A phenylalanine on a helix sits amid this binding site, with aliphatic side chains, glutamines and lysines around it. The target is an ABM domain-containing protein from Sistotremastrum, and the binder is a nanobody, numbered sequentially along its chain.

Target sequence: MSASPKKIGGRFTLVAKIIAKAGKEQDVAKYLNAVRLSAISDKEPNCYTYRVNQFQNTFVIFEEYENPEALKFHSQQPDFQAWSKQIPNLVEGTPEVHFFKEQTSKL

Starting nanobody: QVQLQESGGGLVQAGGSLRLSCAASGTSIINYDTGWYRQAPGKERELVAGIFLSIVIKYADSVKGRFTISRDNAKNTVYLQMNSLKPEDTAVYYCAVSDWDITDEPPDPAYWGQGTQVTVSS

Computed backbone of the complex, before any changes:
Amino acid sequence: MSASPKKIGGRFTLVAKIIAKAGKEQDVAKYLNAVRLSAISDKEPNCYTYRVNQFQNTFVIFEEYENPEALKFHSQQPDFQAWSKQIPNLVEGTPEVHFFKEQTSKL
Amino acid sequence: QVQLQESGGGLVQAGGSLRLSCAASGTSIINYDTGWYRQAPGKERELVAGIFLSIVIKYADSVKGRFTISRDNAKNTVYLQMNSLKPEDTAVYYCAVSDWDITDEPPDPAYWGQGTQVTVSS
Repeated sequence: MSASPKKIGGRFTLVAKIIAKAGKEQDVAKYLNAVRLSAISDKEPNCYTYRVNQFQNTFVIFEEYENPEALKFHSQQPDFQAWSKQIPNLVEGTPEVHFFKEQTSKL
Repeated sequence: QVQLQESGGGLVQAGGSLRLSCAASGTSIINYDTGWYRQAPGKERELVAGIFLSIVIKYADSVKGRFTISRDNAKNTVYLQMNSLKPEDTAVYYCAVSDWDITDEPPDPAYWGQGTQVTVSS
């Protein structure tokens, strides 16, 4: 049960993996693009990166936020809510979500 | 203040089905991770099913394929559809919500319902 940004303070990155159900790839892409456009807009000033990558029915989303509150705000946006409502119809299984701190150049 | 009210429990024969509902008030459930927990006599409370980060769904291994968690944001309600029930599913079922600040171990949810009894007879 460790798919959340537990004890991550400050800026973090998130990788999500989505497997579209067969024949639903275009629908998934449409909903994720709406979420991306909201995320990169002035509506979400603390979302710094939202990149959707696709190969066949596999989608990988790379995201970066100022803090966990920014992710919570992202999840409350209308386009995200519309996407989340469709996930049972469009996605195989459940999304995978993983949280990271970016390694700095001083390694 | 957040309040959670469970309904839909009862007595059912093995192989049967029940649908639990958890109506929330005082906040929108999109602000929390949401879940169903259960506690059988003499056992510790366990997570049965949860919705995390609005989109990640997890199930206890013992219920995978038989139980389905869902929610209706417009009704501010979380559901647990329980199919193919077994006597081992007998427990008090609790609805709970958790802050997003979840640890590696099952966190204590911020708010709990009062619980609803589910009894599965052979």

Every structure and effect on binding here comes from computation, not experiment. Each candidate modifies the incumbent, the best design so far. Residues are the binder's unless assigned to the target.

## Candidate 1

Is I30L+L53R+W100F+D101N predicted to be the better binder?

Prediction: No, far worse. In the starting design, Ile30 in CDR1 rests on target Gln76, Leu53 in CDR2 on target Val97 and Phe99, and Trp100 in CDR3 on target Leu71, Lys72 and Ser75. Asp101 only grazes the target. Arginine may suit those nonpolar partners of Leu53 poorly, but the variant has no reliable pose to check.

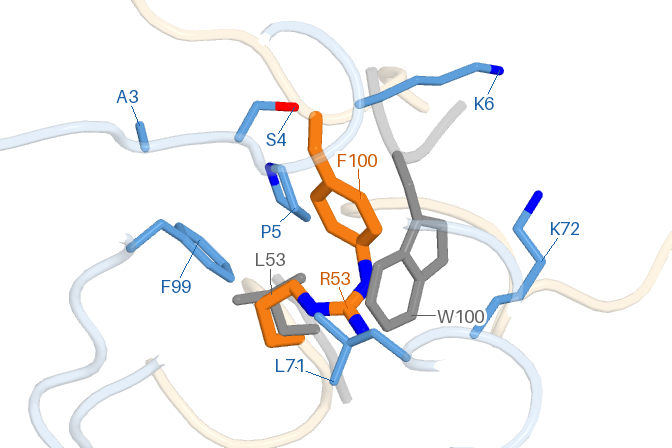
L53R and W100F, old side chains gray and new ones orange, with target Leu71, Lys72 and Phe99 in blue. Throughout, dashed lines are the polar contacts of just the one model drawn; the discussion ignores those that don't recur across predictions.

## Candidate 2

Should I expect I55G+T103S to bind better or worse than the incumbent?

Prediction: Worse; binding drops sharply. Ile55 in CDR2 nestles against target Phe80, Ser84, Ile87 and Pro95, whereas Thr103 merely brushes target Lys6. No dependable pose emerges, and stripping away the hydrophobic side chain at 55 is the likelier cause.

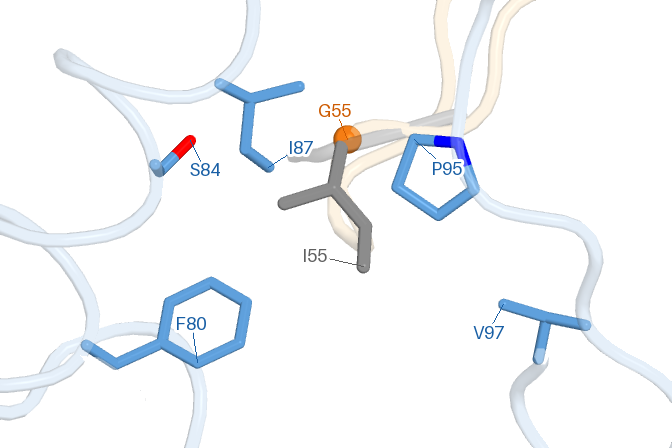
I55G with target Phe80, Ser84, Ile87 and Pro95.

## Candidate 3

Suppose N31K+W100L were present. Would the modelled binder be poorer?

Prediction: No, better, and it becomes the incumbent. Lys31 lies against target Gln76, giving up asparagine's hydrogen bonds. Leu100 keeps target Leu71 and Lys72 but lets go of Ser75. CDR2 loses some packing, while target Gln81 gains contact with Ile30 and hydrogen bonds from Ser54 and Arg71. That resettling may explain the gain, though neither substitution can be credited alone.

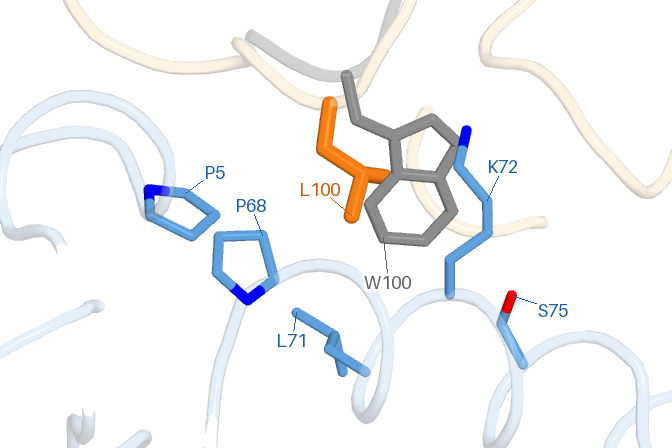
W100L with target Leu71, Lys72 and Ser75.

## Candidate 4

Is predicted binding enhanced by F52T+I55M?

Prediction: No, greatly diminished. Phe52 in CDR2 has no steady target contact, while Ile55 occupies the patch around target Phe80. Flexible methionine and a smaller residue at 52 might unsettle this version of the loop, but the variant cannot be placed with confidence.

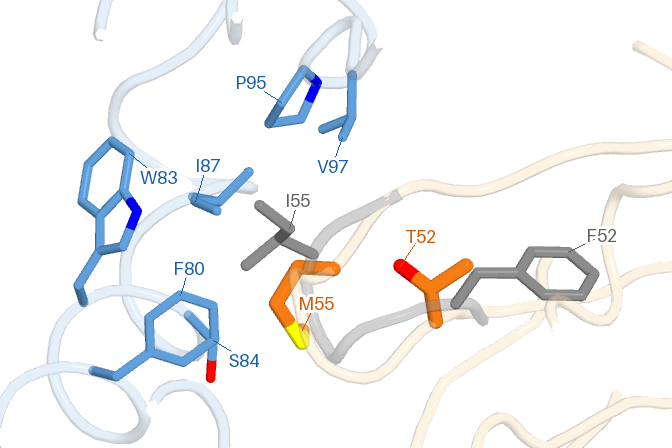
I55M and F52T laid onto the earlier pose, with target Phe80, Ser84 and Ile87.

## Candidate 5

Is S54L+I55M predicted to be the better binder?

Prediction: No, worse. Leu54 reaches the hydrophobic target residues Leu14, Leu71, Phe80 and Val97, but the hydrogen bonds from Ser54 and Arg71 to target Gln81 disappear. Met55 keeps target Ser84 and Ile87 while losing Phe80 and Pro95. Here the new packing apparently fails to repay the losses.

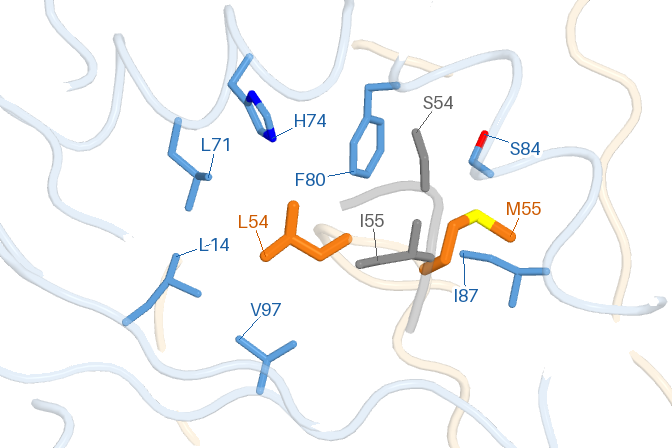
I55M and S54L with target Leu14, Leu71, Phe80 and Ile87.

## Candidate 6

Would I30P+D99G+D101S be expected to bind better or worse?

Prediction: Much worse. The incumbent's Ile30 touches target Gln81, Asp99 forms a salt bridge with target Lys6, and Asp101 hydrogen-bonds to target Ser4. The variant finds no convincing pose. Losing two acids near a lysine could be responsible, as could the backbone effects of proline and glycine.

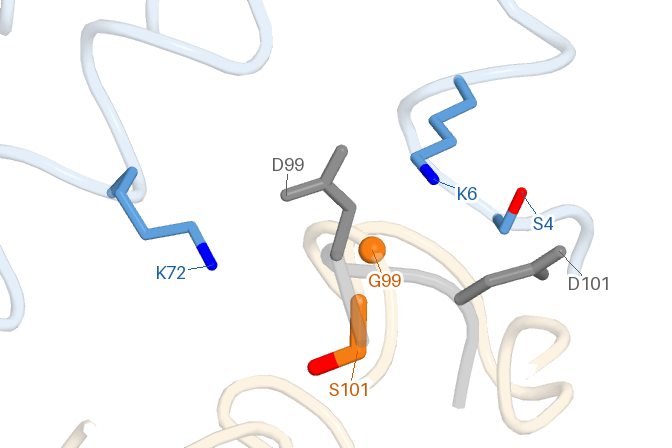
D99G and D101S laid onto the earlier pose, with target Ser4, Lys6 and Lys72.

## Candidate 7

With S54Y+L100W+D101E+E105D, would the modelled binder be poorer?

Prediction: Yes, poorer. The pose shifts, with Tyr54 against target Ser75 and Phe80, and Trp100 adding target Pro68. The hydrogen bonds from Ser54 and Arg71 to target Gln81 go, as does that from Asp101 to target Ser4. The shorter Asp105 loses the salt bridge to target Lys7. Extra packing seems not to replace these polar links.

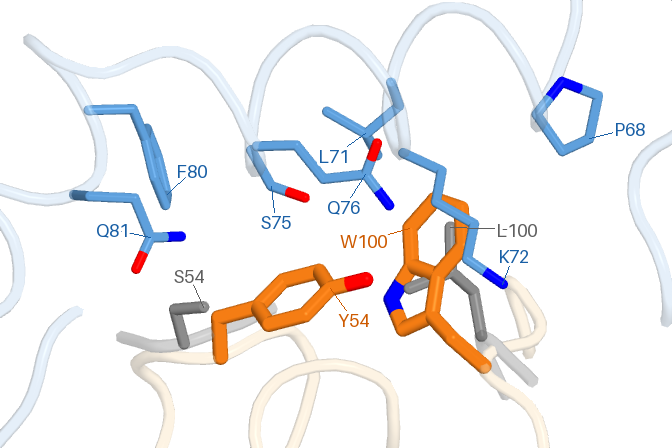
L100W and S54Y with target Pro68, Lys72, Ser75 and Phe80.

## Candidate 8

Does Y32D+I102P+T103R+D104W enhance computed binding?

Prediction: No, it is greatly diminished. Of the original residues, only Ile102 has a firm contact, with target Phe99. Proline might distort CDR3, and arginine brings positive charge toward the target's lysine-bearing N-terminus, but without a trustworthy pose both remain guesses.

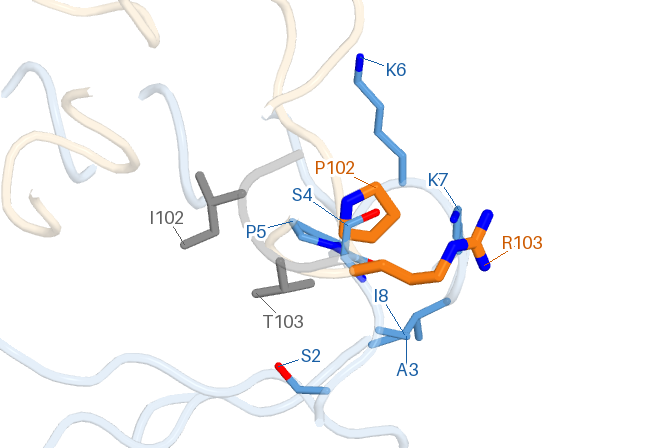
I102P and T103R laid onto the earlier pose, with target Ser2 through Ile8.

## Candidate 9

Is K31L+L100F+D104P predicted to beat the incumbent?

Prediction: No, it is worse. Leu31 still meets target Gln76, and Pro104 picks up target Phe99, but Phe100 trades target Leu71 and Lys72 for Ser75. Ser54, Arg71 and Asn73 all lose their hydrogen bonds to target Gln81, a plausible source of the decline.

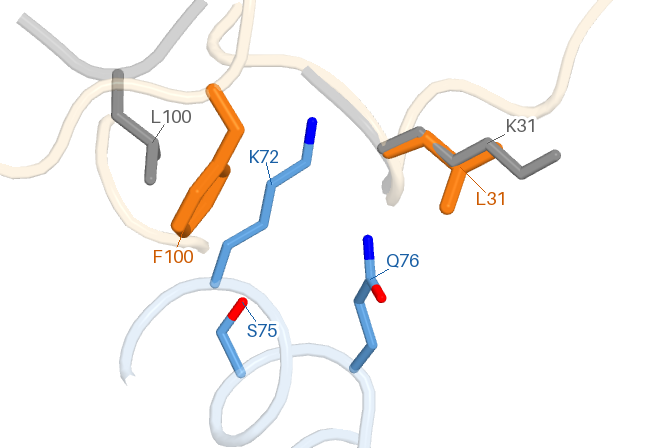
L100F and K31L, the old binder laid onto the new pose, with target Lys72, Ser75 and Gln76.

## Candidate 10

Should I expect F52T+S54L+I55M to bind better or worse?

Prediction: Better; binding improves greatly, and this becomes the incumbent. In a shifted pose, Leu54 exchanges serine's hydrogen bond for hydrophobic contact with target Leu71, Phe80 and Val97. Met55 sits on target Ser84 and Ile87, Leu53 gains target Lys72 and Ser75, and Leu100 gains target Pro5.

Candidates 4 and 5 each carry two of these substitutions on the same parent, and both lose. With Met55 present, Thr52 and Leu54 therefore depend on each other. Thr52 makes no steady target contact, so it may act by letting the loop seat differently.

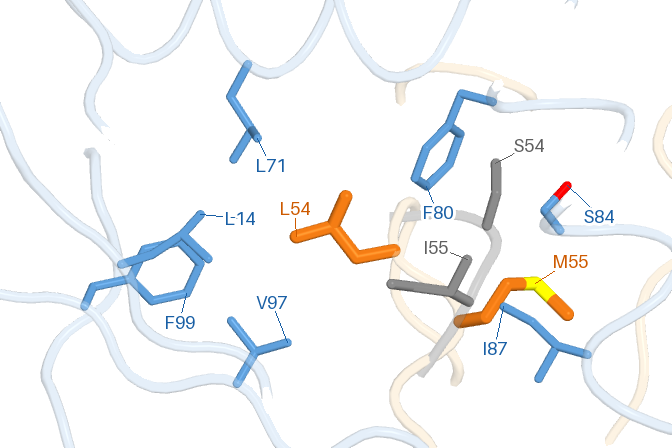
I55M and S54L with target Leu71, Phe80, Ile87 and Val97.

## Candidate 11

Suppose K31D+T34S+L100G+P109A were present. Would predicted binding be poorer?

Prediction: Yes, poorer. Leu100 lies against target Pro5, Lys6 and Lys72, whereas glycine hardly reaches the target. Asp31 gains hydrogen bonds to target Lys72 and Gln76, but Asp99 loses its salt bridge to that lysine. Positions 34 and 109 stay off the interface, so a loosened CDR3 is a reasonable reading.

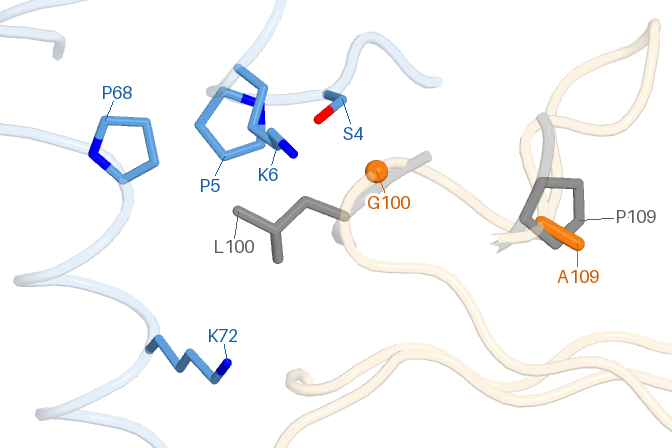
L100G and P109A with target Pro5, Lys6 and Lys72.

## Candidate 12

Is modelled binding enhanced by I30S+L54R+D99Y+L100F?

Prediction: No, greatly diminished. The binder docks differently: Phe100 takes over the patch around target Phe80, Arg54 lies by target Val97 and Phe99, and Ser30 moves to target Thr94. Tyr99 cannot make aspartate's salt bridges to target Lys6 and Lys72. Charging a hydrophobic anchor while neutralizing an acidic one probably undermines the earlier arrangement.

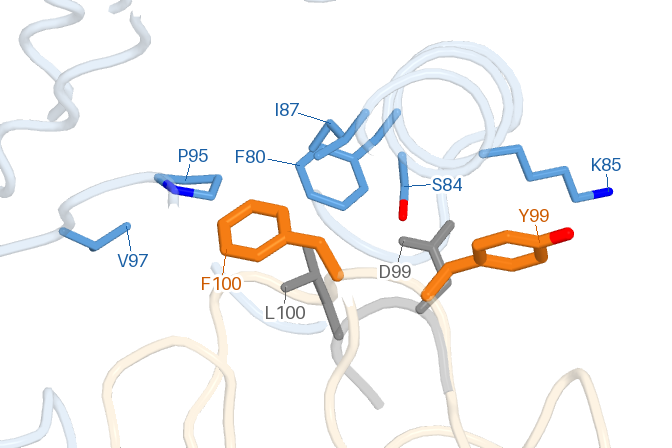
L100F and D99Y, the old binder laid onto the new pose, with target Phe80, Ser84, Lys85 and Ile87.

## Candidate 13

Is L53M+L54Y+D99V predicted to be the better binder?

Prediction: No, far worse. Leu53's contact with target Lys72 and Ser75 is at stake, tyrosine may be too bulky for Leu54's place beside target Phe80, and valine cannot pair with a lysine's charge. The pose is too uncertain to separate these possibilities.

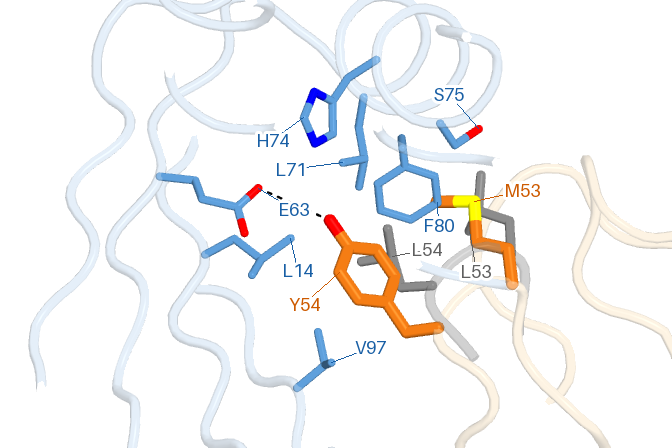
L54Y and L53M with target Leu71, Ser75, Phe80 and Val97.

## Candidate 14

Would I30V+L54Y+D99N be expected to bind better or worse?

Prediction: Worse, by a wide margin. Valine shortens the side chain that meets target Gln76 and Gln81, and asparagine keeps Asp99's shape without its charge. No secure pose results. Tyr54 again accompanies the loss of that acid, so their effects remain entangled.

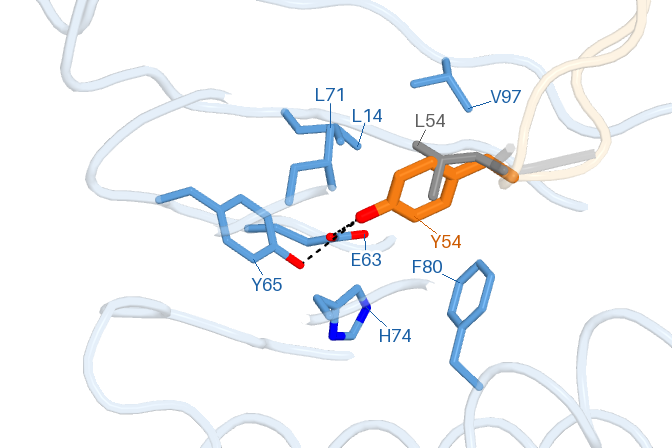
L54Y with target Leu14, Leu71, Phe80 and Val97.

## Candidate 15

With T34M+S98A+P106V+P107S, would the modelled binder be poorer?

Prediction: No, better, and it becomes the incumbent. None of these CDR1 and CDR3 positions steadily touches the target before or after, though Met55 gains target Pro88. The contacts explain little, and an indirect effect on loop shape is possible.

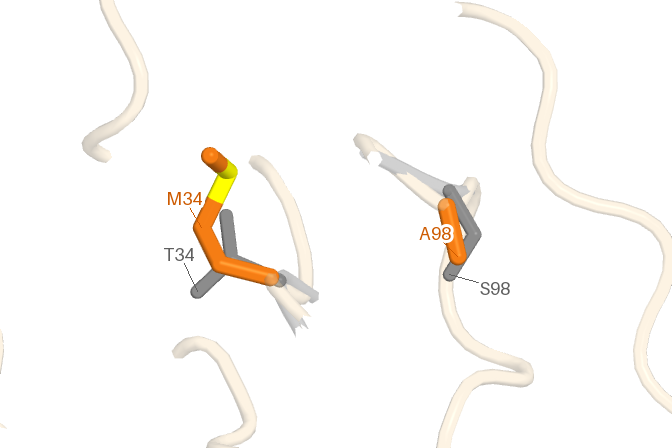
T34M and S98A, with no target residue close enough to draw.

## Candidate 16

Does I30T+V56R enhance predicted binding?

Prediction: No, it is greatly diminished. Val56 fits against target Pro95 and Val97, a nonpolar surface that the long, charged arginine only skims. Thr30 keeps target Gln81 but loses Gln76. Contacts from Lys31, Asp99 and Leu100 to the target's lysines also go, suggesting a wider loosening.

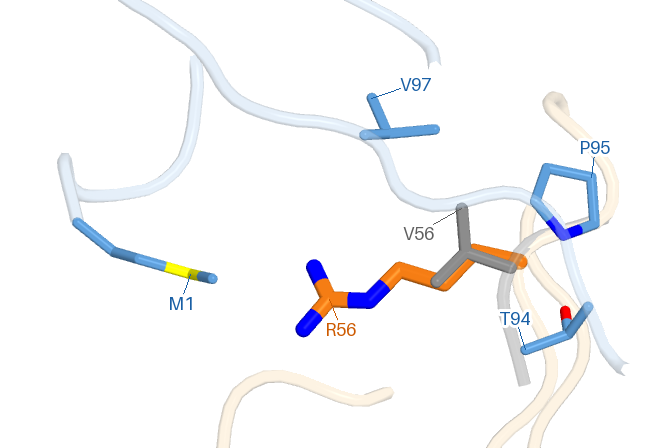
V56R with target Thr94, Pro95 and Val97.

## What the target wants

The best design is candidate 15, predicted to bind far better than the start, with a confidently modelled interface. It carries N31K+W100L, F52T+S54L+I55M and T34M+S98A+P106V+P107S.

Final sequence: QVQLQESGGGLVQAGGSLRLSCAASGTSIIKYDMGWYRQAPGKERELVAGITLLMVIKYADSVKGRFTISRDNAKNTVYLQMNSLKPEDTAVYYCAVADLDITDEVSDPAYWGQGTQVTVSS

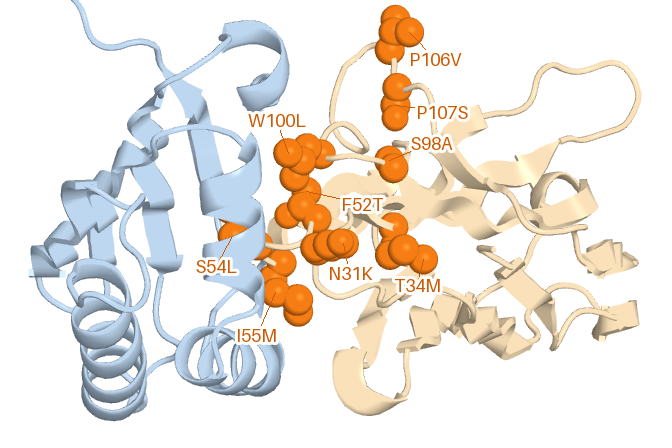
The final complex, target pale blue and binder pale orange, with side chains that differ from the start as orange spheres.

The predictions favor an aliphatic face on CDR2: Leu54 against target Leu71, Phe80 and Val97, Met55 against target Ser84, Ile87 and Pro88, and Leu53 and Val56 on either side. Leu54 pays off only alongside Thr52, and methionine's advantage over isoleucine at 55 is never isolated. Backbone hydrogen bonds tie positions 55 and 57 to target Thr94.

Around this core, they favor acidic Asp99 and Asp101 facing target Lys72 and Lys6, with a medium-sized hydrophobic leucine at 100. Ile30, Lys31 and framework Asn73 together engage target Gln76 and Gln81.

They disfavor designs with glycine at 55 or 100, arginine at 53, 54 or 56, tyrosine at 54, an aromatic at 100, or a replacement for Ile30 or Asp99. All of these warnings come from combined substitutions, so they describe patterns rather than single-residue effects.